The target is the DNA polymerase beta domain protein region from Bacteria.

Target sequence: MQKQSFGSVTVFSLDRRRVEAALQALVETLQHREEVLAVVCFGSWARGEASVGSDIDVLVVLRDSDRPFLERIDRYRPETFPVDLDLFPYTLAEIHRGQPLARTALQTGTVLWARQPLSELLNDAP

Starting minibinder: SSERERLKRKLIALVKELEELRSRQRDRDLRRRARRLIRYVYAIALPGGDEYDLEIFEEALERMIAEAR

Predicted complex (target, then binder):
């Protein structure tokens, strides 16, 4: 068991490496879907400010989607994850309309993977 | 927009009911799913425009409330 900034709690303690490996596995799953353009981690975890019980917030940038937002969650969410995970699968059109949470993610988040440079994706009109 | 505003008020009422049920819920998975749905209603449905179908959020909230009772 590896120690974190708050020490180790055997029942709920997960080291950063396990969470990072799970994020990498999520990216690998998502990048096989042609409509997925980028995966961005944001929130307290991405800023290194996570504490016990912190959720991981992930923006999934989609080229487009014919599914309502809540149905997209089930499509892209992994069945298991070592901590609480909130997924936000937004299309380029929704991001361009100025969705506040997507804007926050893009301004403050860490790009885990992108099919092409994120600036190019966001500057192109869908 | 009076119909859409009426639906938003209903979503707010359903969220408040779910928050109350969630606060007493011992099932960790149900509490997580309820928290996530409540977050999506506040972040997406209530501030969003016509591109978001509010009835889908209403149905999801009603199902979660039934599960939590």
């Amino acid at each position: 068991m590896q120690k974190q900034s708050f020490g180790s709690v055997t029942v709920f303690s997960l080291d950063r490496r396990r969470v990072e490996a799970a994020l990498q596995a999520l990216v690998e799953t998502l990048q096989h879907r042609e409509e997925v353009l980028a995966v961005v981690c944001f929130g307290s975890w991405a800023r290194g400010e996570a504490s016990v019980g912190s959720d991981i917030d992930v923006l999934v940038v989609l080229r487009d989607s014919d599914r309502p937002f809540l149905e997209r969650i089930d499509r892209y969410r992994p069945e298991t994850f070592p901590v609480d995970l909130d997924l936000f699968p937004y299309t380029l059109a929704e991001i361009h309309r100025g969705q506040p949470l997507a804007r926050t993610a893009l301004q403050t988040g860490t790009v885990l993977w992108a099919r092409q440079p994120l600036s190019e994706l966001l500057n192109d009109a869908p | 927009s009076s119909e859409r505003e009426r639906l938003k008020r209903k979503l707010i009422a359903l969220v408040k009911e779910l928050e109350e049920l969630r606060s007493r819920q011992r099932d960790r998975d149900l509490r997580r799913r309820a928290r996530r749905l409540i977050r999506y209603v506040y972040a997406i449905a209530l501030p969003g425009g016509d591109e978001y179908d509010l009835e889908i959020f209403e149905e999801a909230l009603e199902r979660m409330i039934a599960e939590a009772r």

Every structure and effect below comes from comparing computer predictions of the complex, and none has been measured.

The first candidate is R36D. Arg36, in the binder's second helix, packs against the target's Asp86 and sits close to the like charge of its Arg77. The substitution is expected to reduce affinity, and the model can no longer place the binder with confidence. Aspartate removes the positive charge near Arg77, but it probably pays more by putting a negative one beside Asp86. The starting design remains the parent, the best so far and the basis for the next candidate.

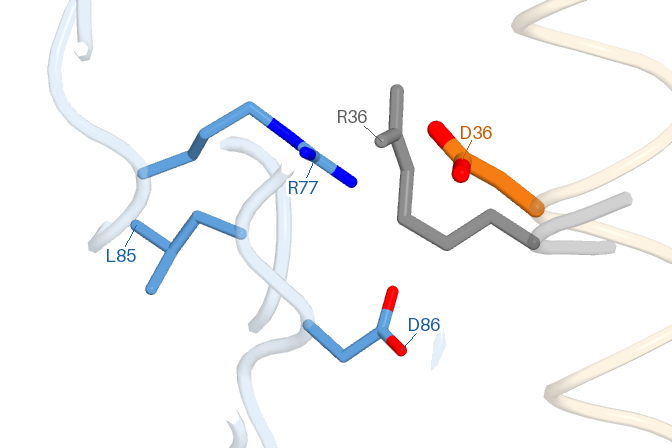
R36D near the target's Arg77, Leu85 and Asp86, with the old side chain in gray, the new one in orange and target residues in blue. In every panel, a dashed line is a polar contact in that particular model; the discussion ignores those that don't recur across predictions.

E51Y changes a binder loop residue that only grazes the target's Arg97. Predicted binding is essentially unchanged. The tyrosine does pack against Arg97, as aromatic rings often do with arginine, but the added contact brings no clear benefit and the parent keeps Glu51.

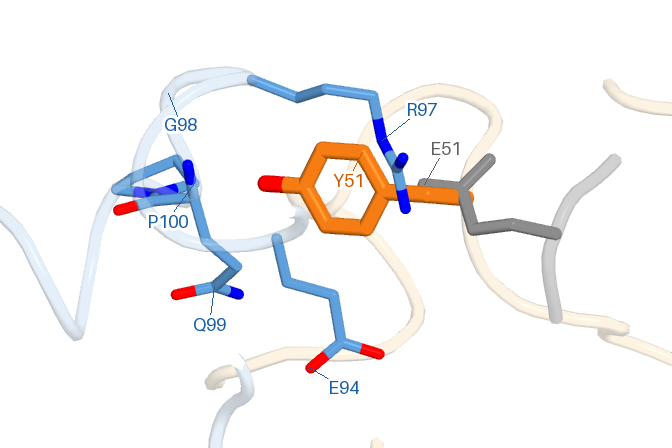
E51Y with the target's Glu94, Arg97 and Gln99.

In the binder's third helix, Phe57 rests on the target's Leu70. Replacing it with lysine, F57K, gives a poorer predicted binder with no reliable pose. A flexible, charged side chain is probably a bad substitute for a nonpolar ring against a leucine.

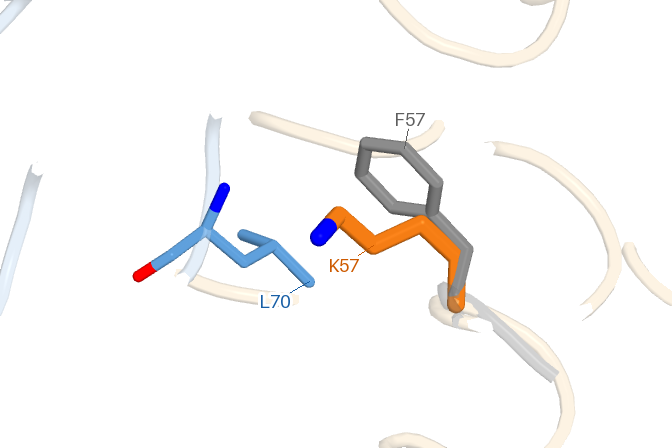
F57K laid onto the parent's pose, beside the target's Leu70.

F57T puts a small, uncharged residue at the same contact with Leu70. This is also predicted to diminish binding, and the binder's placement is again uncertain. Charge cannot be the whole story here, and threonine may be too short and polar to cover the leucine.

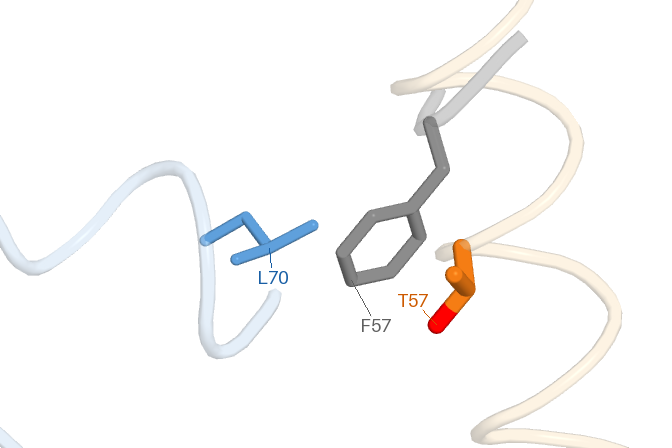
F57T next to the target's Leu70.

Next comes Y40L, in the second helix. The binder's Tyr40 packs against the target's Phe69, Leu70, Ile73 and Phe88, and hydrogen bonds to the backbone of Leu87 in a target strand. The leucine version is a poorer predicted binder, and the model finds no convincing arrangement for it. Leucine is hydrophobic, but it has less reach than tyrosine and no hydroxyl, so it probably gives up both packing and the hydrogen bond.

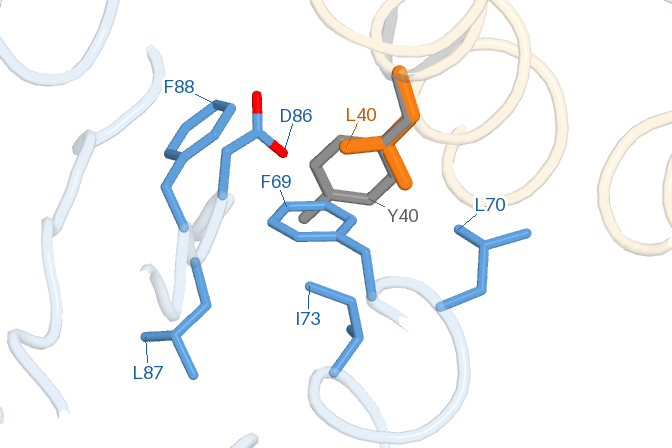
Y40L overlaid on the parent's pose, among the target's Phe69, Leu70, Ile73, Leu87 and Phe88.

Y40M offers the same hydrophobic cluster a longer, more adaptable side chain in place of the tyrosine. Affinity is expected to fall, with no dependable pose. Flexibility apparently does not make up for losing a flat ring with a polar tip.

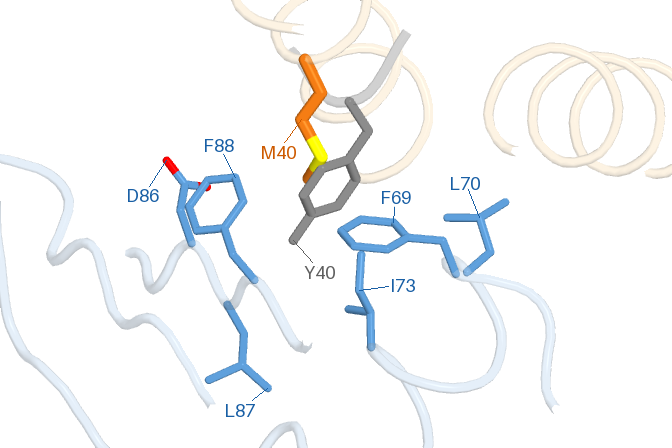
Y40M with the target's Phe69, Ile73, Leu87 and Phe88.

With Y40R, the residue that packs in this cluster and bonds to the Leu87 backbone becomes a long hydrogen bond donor. The change is predicted to diminish binding and leaves the docking unresolved. Arginine could in principle reach the backbone, but it would bring a charge into largely nonpolar surroundings. The parent keeps Tyr40.

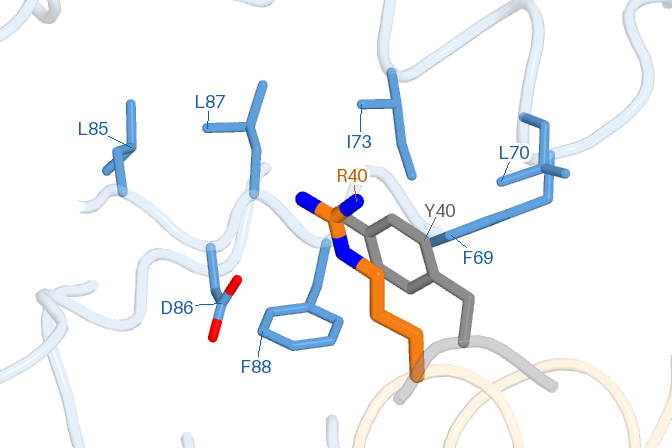
Y40R with the target's Phe69, Ile73, Asp86, Leu87 and Phe88.

R39F alters the neighboring binder position, where Arg39 forms salt bridges with the target's Asp57 and Asp86 and lies against Phe88. The result is a poorer predicted binder that the model cannot dock confidently. A phenyl ring might pack on Phe88, but it has nothing to offer the aspartates, which suggests that charge pairing matters here.

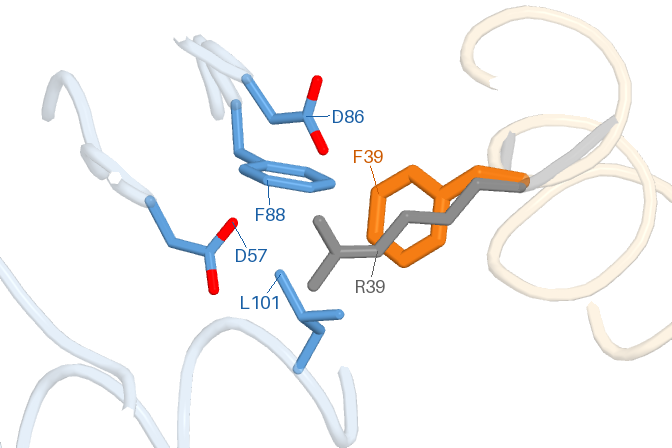
R39F placed on the parent's pose, near the target's Asp57, Asp86 and Phe88.

R36Y returns to the binder arginine that lies on Asp86 and near the target's Arg77, this time with a neutral aromatic. It is expected to reduce affinity, and no trustworthy pose emerges. Since aspartate and tyrosine both do worse, a positive side chain near the target's acidic strand seems worth the proximity of Arg77.

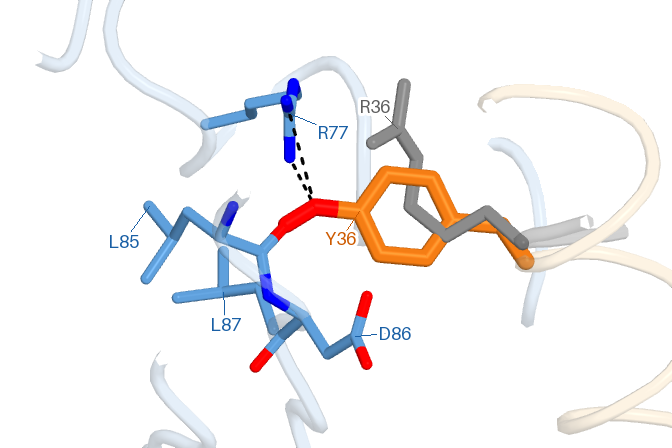
R36Y beside the target's Arg77, Asp86 and Leu87.

A43V enlarges a residue in the binder's second helix that makes only faint contact with the target's Leu101. This candidate is a far better predicted binder. Val43 now packs properly on Leu101, and its extra methyl groups probably fill a nonpolar gap that alanine left open. Other contacts shift too: the binder's Tyr52 moves from the target's Phe69 to Pro68, its Asp53 gains a hydrogen bond to the Phe69 backbone, and its Tyr40 loses touch with Leu70. A43V becomes the parent.

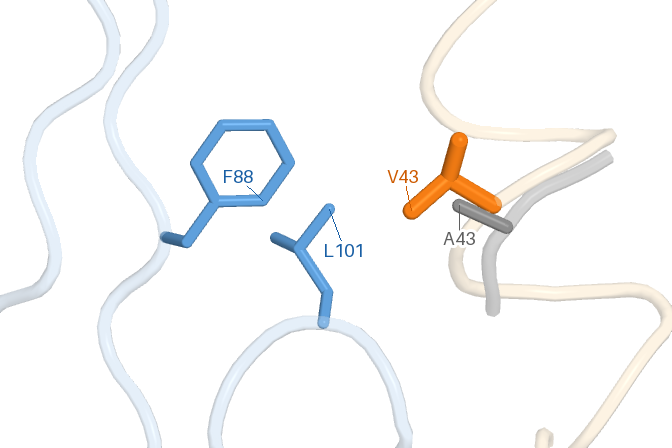
A43V with the target's Phe88 and Leu101.

On this background, Y40V replaces a tyrosine that packs on the target's Phe69, Ile73, Leu87 and Phe88 and still bonds to the Leu87 backbone. Predicted binding drops sharply, and the pose becomes uncertain. Valine is probably much too short to span the cluster, and its side chain cannot form the hydrogen bond.

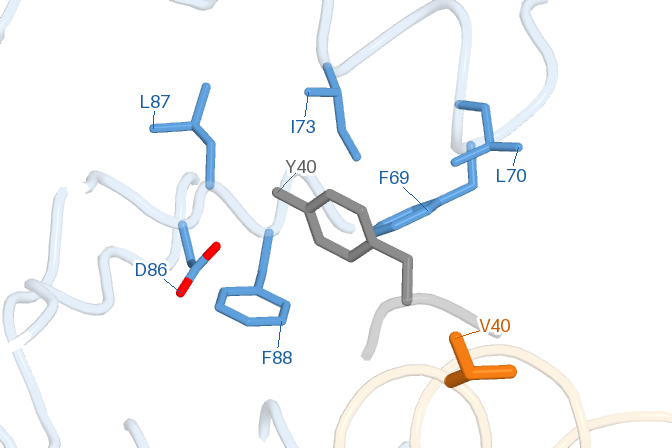
Y40V among the target's Phe69, Ile73, Leu87 and Phe88.

Y40M comes up again, removing those same tyrosine contacts with Val43 now in place. It is expected to reduce affinity greatly, and the model again fails to settle on a placement. The improved packing on Leu101 evidently cannot stand in for what Tyr40 provides.

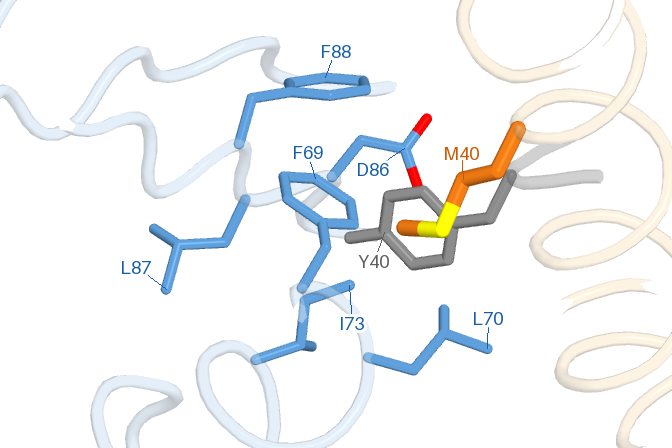
Y40M in the Val43 background, with the target's Phe69, Ile73, Leu87 and Phe88.

A60M lengthens a residue in the binder's third helix that just brushes the target's Leu70. It yields a much poorer predicted binder, without a credible pose. Methionine may crowd Leu70 or disturb the packing between the binder's own helices, though there are no reliable contacts to confirm either. A lightly touching alanine does not always mark room to grow.

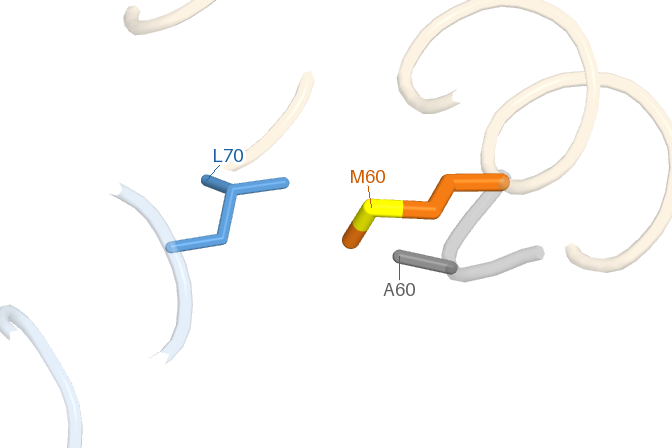
A60M beside the target's Leu70.

F57Y adds a hydroxyl to the binder ring that sits on Leu70. The substitution is predicted to diminish binding. Tyr57 still packs on Leu70, but the shifts that came with A43V are reversed: the binder's Tyr40 regains Leu70, Tyr52 returns from Pro68 to Phe69, and Asp53 loses its hydrogen bond. Taken with lysine and threonine, this suggests that the position prefers a large, entirely nonpolar side chain. The parent stays as it is.

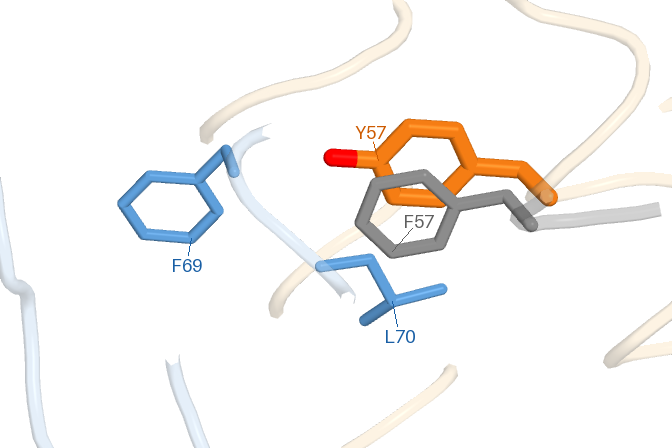
F57Y with the target's Phe69 and Leu70.

I56A trims the adjacent binder residue, which packs against the target's Pro68 and Leu70. This is expected to enhance affinity, even though Ala56 hardly reaches Leu70. The binder gains salt bridges from Arg35 to the target's Asp84 and from Glu51 to Arg97, and its Arg39 packs on Phe88. It gives up the bridge from Arg32 to Asp84, the Tyr52 contact with Pro68 and the Asp53 hydrogen bond. Removing bulk may let the binder settle more comfortably along the target's acidic residues. A43V/I56A is the new parent.

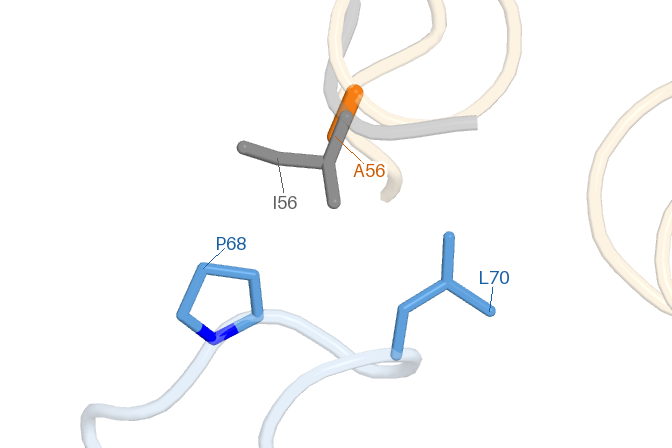
I56A next to the target's Pro68 and Leu70.

R35K keeps the positive charge at a second-helix position where arginine forms salt bridges with the target's Asp55, Asp84 and Asp86. The candidate is a far poorer predicted binder. Lys35 holds on to Asp55 alone, and the binder's neighboring Arg36 also loses a bridge to Asp84. Arginine's broad guanidinium group can engage several carboxylates at once, which lysine's single amino group probably cannot match.

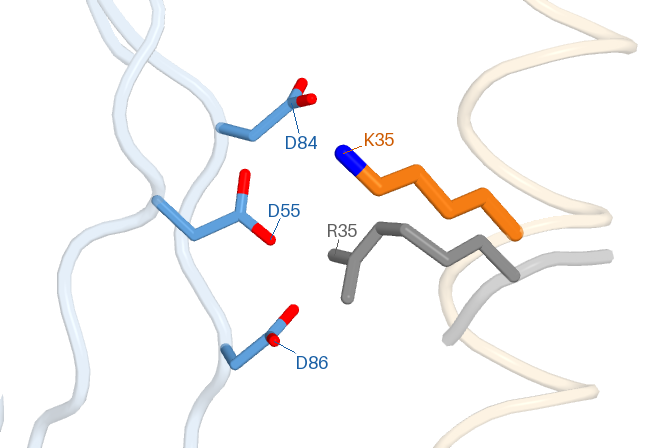
R35K with the target's Asp55, Asp84 and Asp86.

I44L swaps in an isomer for Ile44, which packs from the binder's second helix onto the target's Phe69 and Tyr90. A large loss of affinity is expected. Leucine touches both rings too, but in the binder's loop Glu51 loses its bridge to the target's Arg97 and Tyr52 loses contact with Glu94. Shape is the likely issue, since leucine branches farther from the backbone and may nudge the loop away from the target.

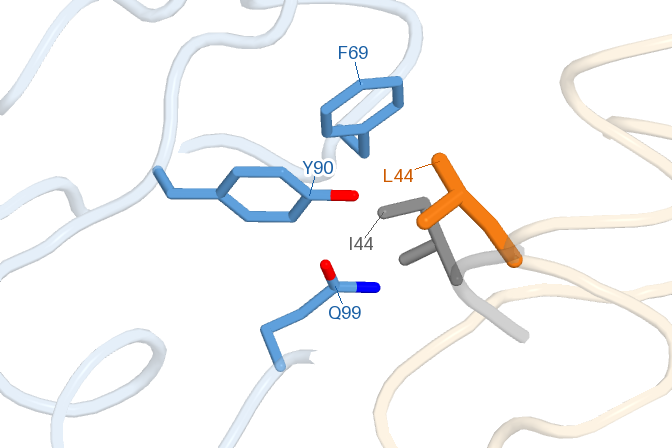
I44L with the target's Phe69, Tyr90 and Gln99.

I44V shortens the same isoleucine, resting on Phe69 and Tyr90, by one carbon. This is predicted to boost binding. Val44 keeps Phe69 but no longer packs on Tyr90, and the binder's Glu51 loses its bridge to Arg97, so the contacts alone do not explain the gain. That bridge disappears with both leucine and valine and is therefore unlikely to be decisive. A compact side chain branched close to the backbone may simply fit best. The parent is now A43V/I44V/I56A.

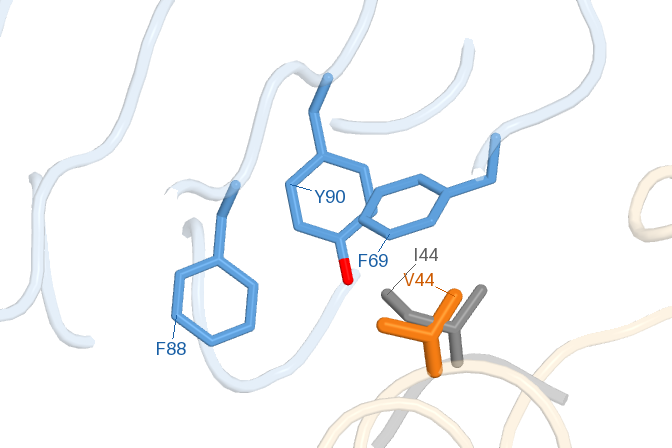
I44V with the target's Phe69, Phe88 and Tyr90.

E51R reverses the charge of the binder's loop glutamate, which lightly touches the target's Glu94 and Arg97. The model rates it a poorer predicted binder. Arg51 makes no lasting contact with the target. Elsewhere in the binder, Arg36 trades its Asp84 bridge for one to Asp86, Arg32 pairs with Asp84 and Val44 reaches Tyr90, while Arg39 comes off Phe88 and Tyr52 comes off Phe69. Because neutral tyrosine was tolerated here in the starting design, repulsion from the target's Arg97 is a more plausible cause than loss of the acid. The substitution is not kept.

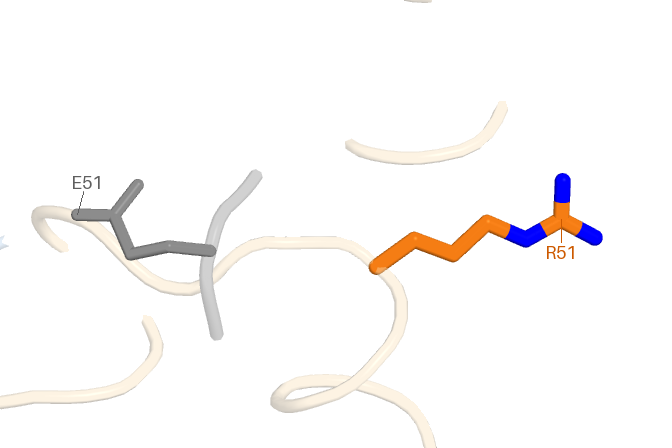
E51R with the parent laid onto the new pose and no target residue close enough to be drawn.

The best design overall is A43V/I44V/I56A, a far better predicted binder than the starting design, with a confidently modelled interface.

Final sequence: SSERERLKRKLIALVKELEELRSRQRDRDLRRRARRLIRYVYVVALPGGDEYDLEAFEEALERMIAEAR

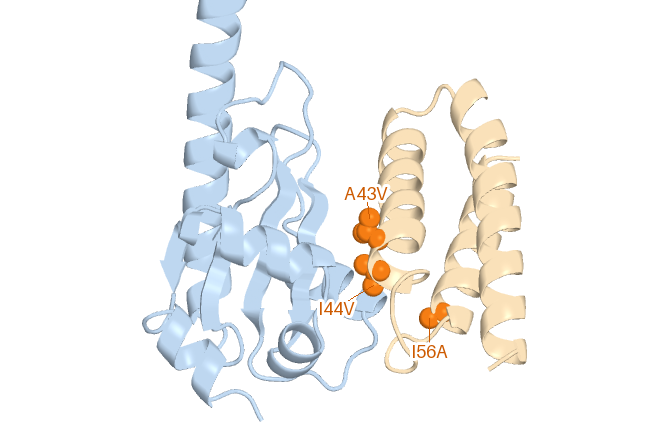
The whole final complex, with the target in pale blue, the binder in pale orange and the side chains that differ from the start as orange spheres.

For this target, the predictions favor a binder whose second helix presents arginines to the acidic patch of Asp55, Asp57, Asp84 and Asp86. Binder positions 35, 36 and 39 carry that role, with Arg32 also resting on Asp84. Acidic or aromatic replacements fare worse where tried, and at 35 even lysine falls well short. Beside the arginines, the predictions favor tyrosine at 40, which packs among the target's Phe69, Ile73, Leu87 and Phe88 while hydrogen bonding to the Leu87 backbone.

The nonpolar contacts around it call for closely matched sizes. The preferred binder residues are valine at 43 against the target's Leu101, valine at 44 against Phe69, phenylalanine at 57 against Leu70, and alanine at 56 and 60. The binder's Leu37 also packs on Leu70, and its Tyr52 lies against Phe69, Tyr90 and Glu94 and hydrogen bonds to Gln99, although neither was varied. The predictions argue against giving up Tyr40, and against leucine at 44, polar groups at 57, added bulk at 60 and a positive charge at 51, near the target's Arg97.